User: How does a small protein grip a mostly helical surface where charged and polar side chains, which favor water, lie among nonpolar ones? My target is an EthD domain-containing protein from Sordariomycetes, and my design is a 69-residue minibinder.

Target sequence: MSDQTAAETPQNTVCSIAFLKRKADLTQEEFYHHWENVHGPLVRPWAEKHGFISYTQVHAAQAMNKGATPIGPESGDANSLEGFDGCAVFELPSFEVFAAAFKDDYYLNVIEPDEKNFIDKKAGVMRSRGDMRKIL

Starting binder: MTAKEILAAIEERLGGSGKFKKYYKRLRGRNRKPLINAIKYMLKEYPEDYTEEEKKALEEELKKLEEAQ

Folding the sequences together gives this model.
Amino acid sequence: MSDQTAAETPQNTVCSIAFLKRKADLTQEEFYHHWENVHGPLVRPWAEKHGFISYTQVHAAQAMNKGATPIGPESGDANSLEGFDGCAVFELPSFEVFAAAFKDDYYLNVIEPDEKNFIDKKAGVMRSRGDMRKIL
Amino acid sequence: MTAKEILAAIEERLGGSGKFKKYYKRLRGRNRKPLINAIKYMLKEYPEDYTEEEKKALEEELKKLEEAQ
Repeated sequence: MSDQTAAETPQNTVCSIAFLKRKADLTQEEFYHHWENVHGPLVRPWAEKHGFISYTQVHAAQAMNKGATPIGPESGDANSLEGFDGCAVFELPSFEVFAAAFKDDYYLNVIEPDEKNFIDKKAGVMRSRGDMRKIL
Repeated sequence: MTAKEILAAIEERLGGSGKFKKYYKRLRGRNRKPLINAIKYMLKEYPEDYTEEEKKALEEELKKLEEAQ
């Protein structure tokens, strides 16, 4: 007799994606350097403390996005995110974990002040979130 | 964050070279505060992650950063 409840294990993870614009007084090179080499190391211990599964930066240089074309012959002209310089991708156990992490004094006193040094938060941040499914 | 990563981030923020030097000089004061707070947090919340030698090195750097204020 098998116990099917033992075979069904914990839930899938969730993902949050934030598309970012650099502050107007930065070059893309300055933005990517700071983001990877200063901001990223500051984020890491907070993400680990809160049980984030991964934190990934996509450095979407304007040249890579400019005039982005459809991938196939039948694709129409795609709207690219040419106004964004990249995105942060977080994989997490739940969105409750994500919300709690932003209330941490570390976020408020370390991460958020550093965001204001290089991210243009007034230009808007496009966000997407949902269930994570890894195919490979 | 390891002590090595923290010390490298301090070095970059305070002494960046080449094409980033002007950027970090322009933002030097504002860029220092998050790093000070990060060191204090890591020493307080994750003391077991650091050897005594690493703690001493971080405390020395913290003192230098705070004195530059």

Advisor: It has to repay the cost of displacing water with a close fit and suitable polar partners. The structures and binding outcomes here are all computer predictions, not measurements. Each mutant is compared with the parent sequence, meaning the best design so far.

User: Should I expect Y24L to leave binding intact, or change it?

Advisor: Expect a change for the worse. In the binder's second helix, Y24 rests against target H33 and V38, whereas the leucine mutant has no reliable pose. Leucine probably cannot replace the broad aromatic ring.

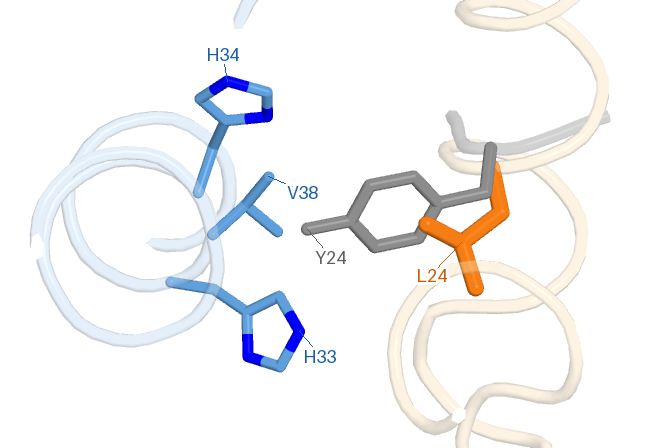
Y24L is shown with the old side chain in gray, the new one in orange, and target H33, H34 and V38 in blue. Here and below, any dashes link polar atoms that lie close in one sampled model; some don't hold up in repeat predictions, and the text doesn't count them.

User: Is the R26F mutant predicted to bind more tightly than the parent sequence?

Advisor: No, about as tightly in the prediction, so the edit is not kept. This second-helix position trades a salt bridge with target E30 for packing against target H34. The backbone of binder N31 gains a hydrogen bond to target N117, while binder K19 loses its salt bridge to target E29 and binder F20 loses contact with target E29 and E30. The gains and losses may cancel.

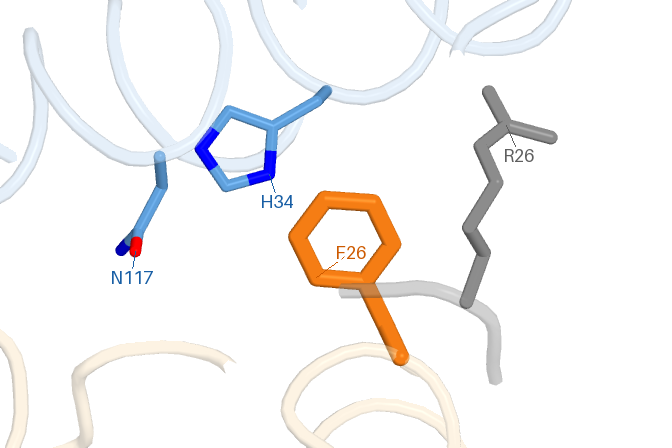
R26F appears near target H34 and N117, with the old binder laid onto the new pose.

User: How does binding shift, if at all, with Y23R?

Advisor: It shifts downward in the prediction. Binder Y23, in the second helix, lies against target L26, E30 and H34 and hydrogen-bonds to that histidine. The mutant cannot be placed with confidence, suggesting that a flexible, charged chain is a poor substitute for the ring, even beside a glutamate.

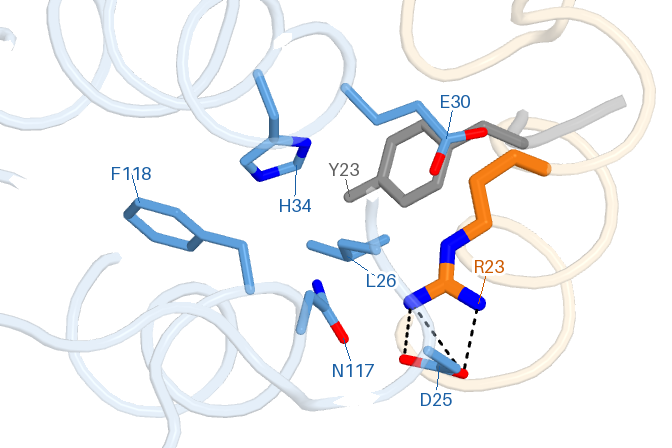
Y23R is shown with target residues including L26, E30 and H34.

User: Would R26E leave binding intact, or change it?

Advisor: Change it for the worse, as modelled. Binder R26 pairs with target E30, and reversing its charge leaves no dependable pose. Since phenylalanine is tolerated here, repulsion between acids is a likelier cause than the missing salt bridge alone.

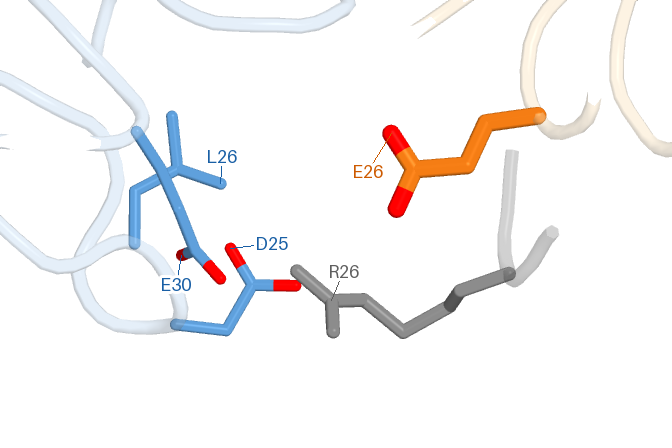
R26E is laid onto the earlier design's pose beside target D25, L26 and E30.

User: Does A38E bind more tightly than the parent sequence?

Advisor: No, it is predicted to bind less tightly. A38, in the binder's third helix, sets its methyl group against target V110. The mutant's placement is uncertain, plausibly because glutamate brings bulk and charge into a snug, nonpolar spot.

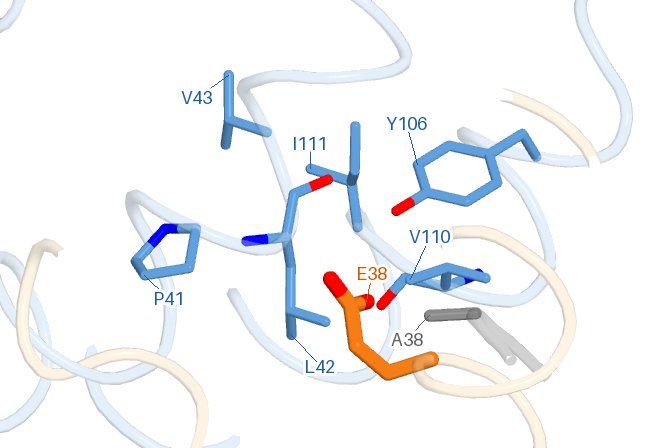
A38E is overlaid on the earlier design's pose near target L42, Y106 and V110.

User: Can you tell me how binding shifts with K19N and F20R together?

Advisor: Computed binding shifts downward. In the parent sequence, loop residue K19 forms a salt bridge with target E29, and second-helix F20 covers target E29, E30 and H33. No convincing pose emerges for the mutant. Losing either the charge pair or the ring could be responsible.

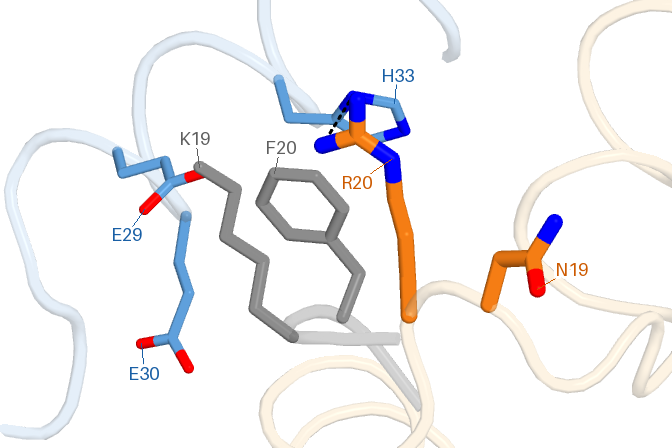
K19N and F20R are shown with target E29, E30 and H33.

User: Should I expect Y23V to change binding?

Advisor: Yes, for the worse, according to the prediction, which offers no trustworthy pose. Valine is probably too short to span target L26, E30 and H34 as tyrosine does, and it has no hydroxyl for the hydrogen bond. Its branching close to the backbone also tends to suit helices poorly.

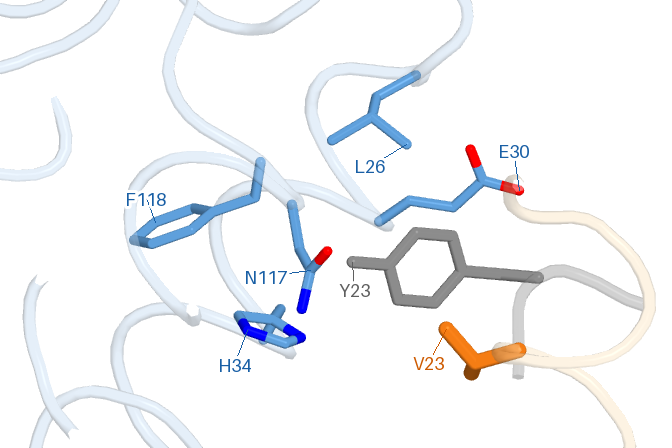
Y23V is laid onto the earlier design's pose near target L26, E30 and H34.

User: Does the R13F mutant hold the target more tightly than the parent sequence does?

Advisor: Yes, more tightly, as computed, and it becomes the parent sequence. The contacts do not explain why: neither residue at this first-helix position touches the target consistently, and binder N31 loses a hydrogen bond to target N117. Removing a charge near the interface might help, but that is conjecture.

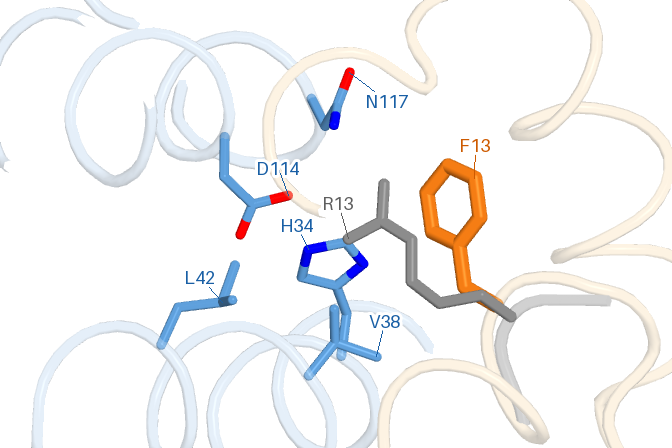
R13F is shown with target H34, V38, L42, D114 and N117.

User: Which way, if any, does binding move with F20S plus N31T?

Advisor: Sharply downward, in the prediction. Serine removes the ring that meets target E29, E30 and H33, while threonine replaces a loop asparagine that now hydrogen-bonds to the backbone of target P113. The mutant has no well-defined pose, and neither edit can be blamed individually.

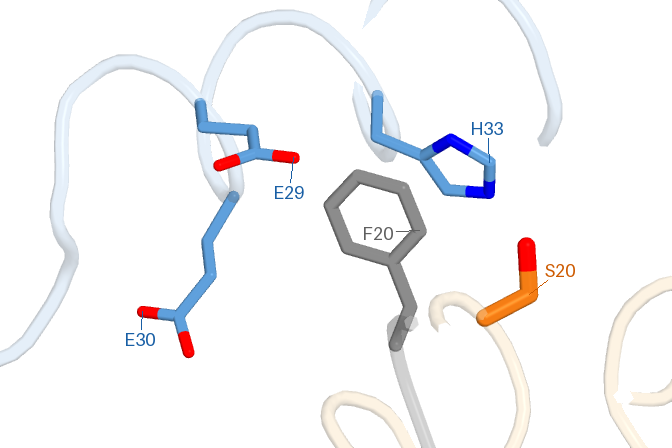
F20S is shown beside target E29, E30 and H33.

User: Would K33L preserve binding, or alter it?

Advisor: It leaves predicted binding about intact and is not carried forward. Lysine and leucine alike only graze target N109 from the binder's third helix, which may be why the choice matters little. Elsewhere, target H33 gains a hydrogen bond with binder Y24 and loses one with binder E12.

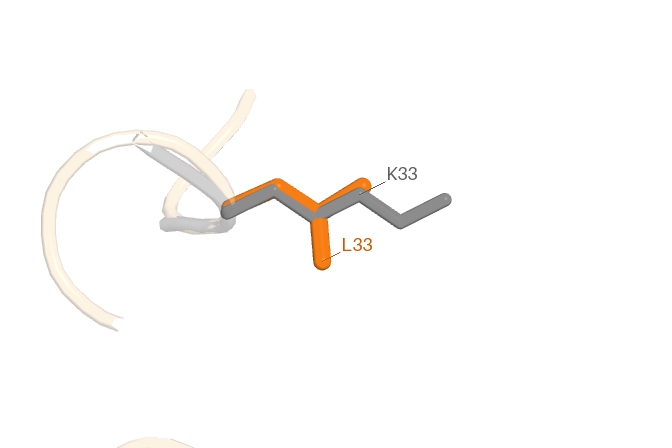
K33L is shown with no target residue close enough to be drawn.

User: With N31F and Y41R, is binding tighter than with the parent sequence?

Advisor: No, it is predicted to be far weaker, with no reliable pose. Phenylalanine's side chain cannot make the hydrogen bond from binder N31 to the backbone of target P113. Binder Y41, in the third helix, leans on target Y106 and hydrogen-bonds to target K49, which might repel an arginine. Either edit, or both, could cause the drop.

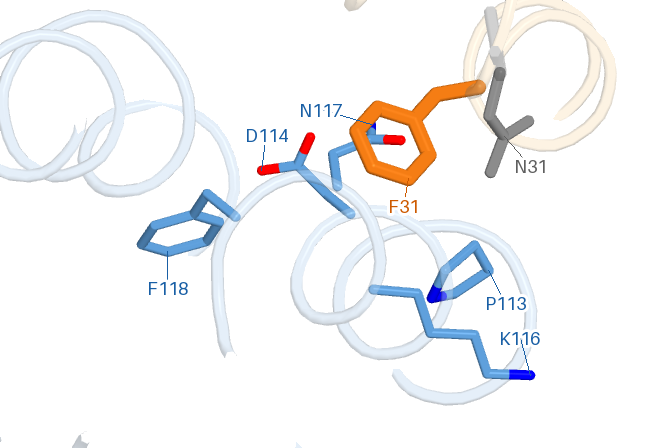
N31F is overlaid on the earlier design's pose near target P113, D114 and N117.

User: How does binding shift, if at all, with R26K?

Advisor: It shows no real shift in the prediction, so binder R26 stays. Lysine makes the same salt bridge to target E30 and the same hydrogen bond to the backbone of target D25. Either long, positive side chain seems able to do this job.

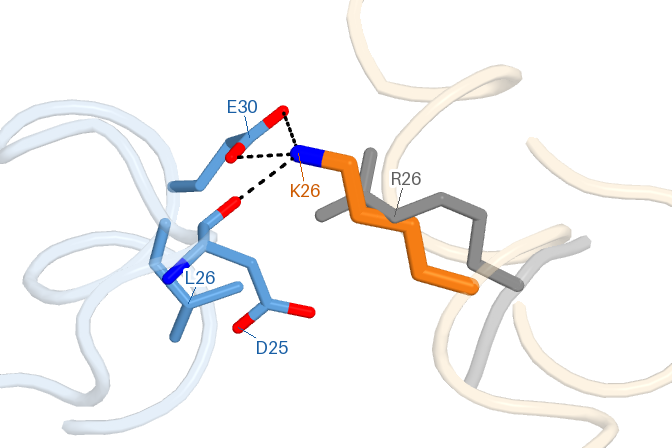
R26K is shown with target D25, L26 and E30.

User: Should I expect F13M to leave binding intact, or change it?

Advisor: Expect it to stay roughly intact. Methionine nestles against target H34 and V38, where phenylalanine has no lasting contact, but binder L27 loses its packing against target N117. The exchange apparently brings no net benefit, and the parent sequence keeps F13.

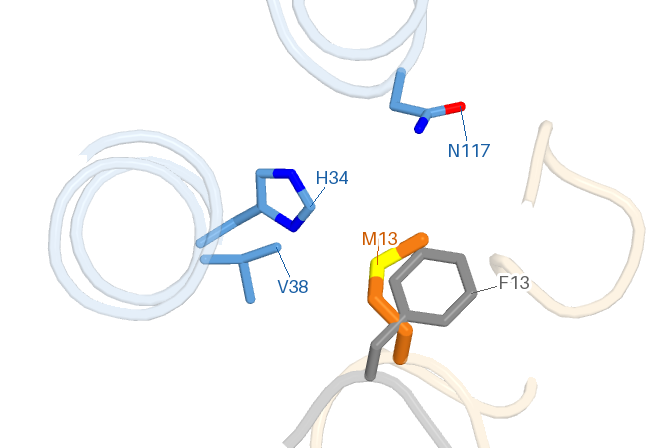
F13M is shown near target H34, V38 and N117.

User: Does the mutant carrying Y23L and A38L bind more tightly than the parent sequence?

Advisor: No, it is predicted to bind far less tightly, and its position on the target is unresolved. At binder position 23, leucine lacks the ring that spans target L26, E30 and H34, as well as the hydroxyl that bonds to the histidine. At position 38, it may be too bulky for the space alanine occupies against target V110. This mutant cannot separate the two effects.

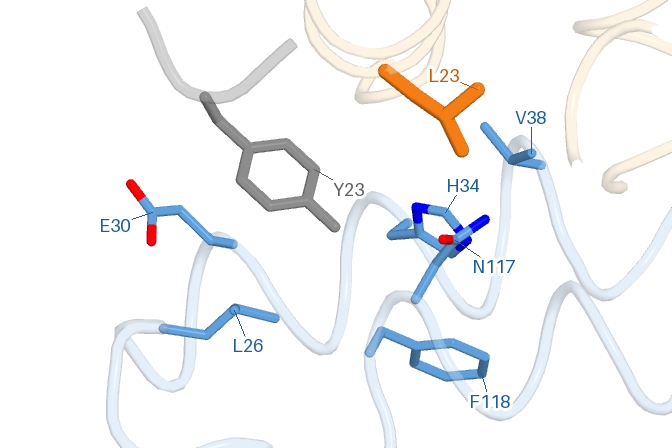
Y23L is laid onto the earlier design's pose near target L26, E30 and H34.

User: Can you tell me how binding shifts, if at all, with E12I?

Advisor: Modelled binding shifts upward, and the edit joins R13F in the parent sequence. This first-helix position gives up a hydrogen bond to target H33 and instead packs against target H33 and V38. A nonpolar side chain may suit that patch better than an acid, although binder K19 loses packing with target E29, as does binder Y24 with target V38.

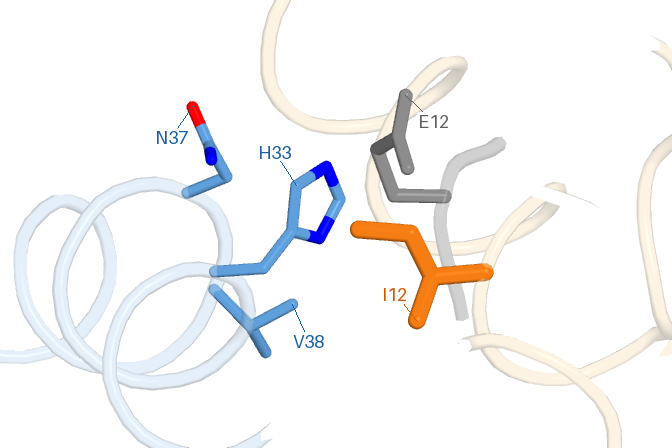
E12I is shown with target H33, N37 and V38.

User: Should I expect M1I together with E5V to leave binding intact, or change it?

Advisor: Expect a large change for the better, and both edits are kept. At the binder's N-terminus, methionine rests on target P41 and L42, whereas isoleucine lies against target P45, E48 and K49. In the first helix, binder E5 touches target P41 and forms a salt bridge with target R44; valine gives up that bridge and fits against target P41, R44 and P45.

Binder T2 also comes to rest against target R44 and hydrogen-bonds to it, while its backbone bonds to target E48. Binder I12, meanwhile, loses its packing with target H33 and V38. The start of the chain probably sits better along this helical stretch of the target, but neither edit can be credited alone.

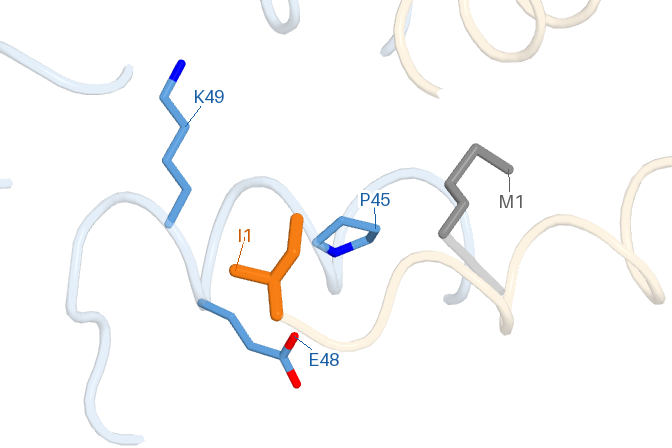
M1I appears near target P45, E48 and K49, with the old binder laid onto the new pose.

User: Which design ranks highest overall?

Advisor: The one carrying M1I, E5V, E12I and R13F. It is predicted to bind far better than the starting binder, and its interface is modelled with confidence.

Final binder: ITAKVILAAIEIFLGGSGKFKKYYKRLRGRNRKPLINAIKYMLKEYPEDYTEEEKKALEEELKKLEEAQ

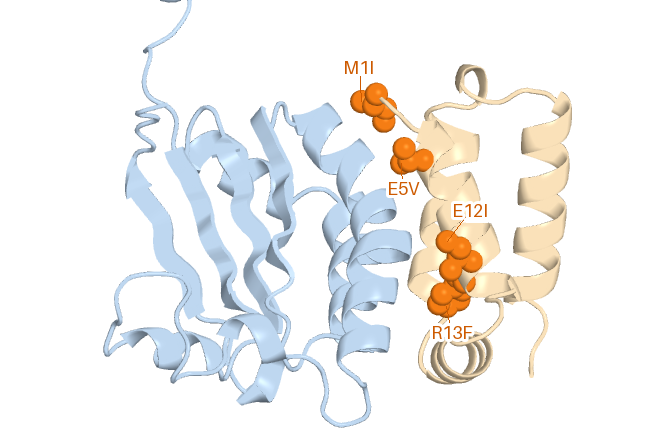
The whole final complex is shown with the target in pale blue, the binder in pale orange, and the side chains that differ from the start as orange spheres.

User: What does this target want from a binder?

Advisor: The predictions favor an aromatic face on the binder's second helix, with F20, Y23 and Y24 covering the target around E30, H33, H34 and V38. The evidence is clearest for the tyrosines, where every single replacement tried fares worse; F20 is only changed alongside other edits. At binder position 26, arginine or lysine pairs with target E30 and phenylalanine is tolerated, but glutamate is best avoided.

On the binder's third helix, they favor the small A38 against target V110, with glutamate disfavored and leucine suspect. Binder Y41, which meets target K49 and Y106, and the loop residue N31 also look worth keeping, though that rests on paired edits. Binder position 33 accepts lysine or leucine.

Toward the binder's N-terminus, the predictions favor nonpolar side chains: I1 and V5 together along the target from P41 to K49, isoleucine over glutamate at position 12, and phenylalanine or methionine over arginine at position 13. Those last two positions have no steady target contact in the final design, so a position can matter to predicted binding even when its contacts do not show why.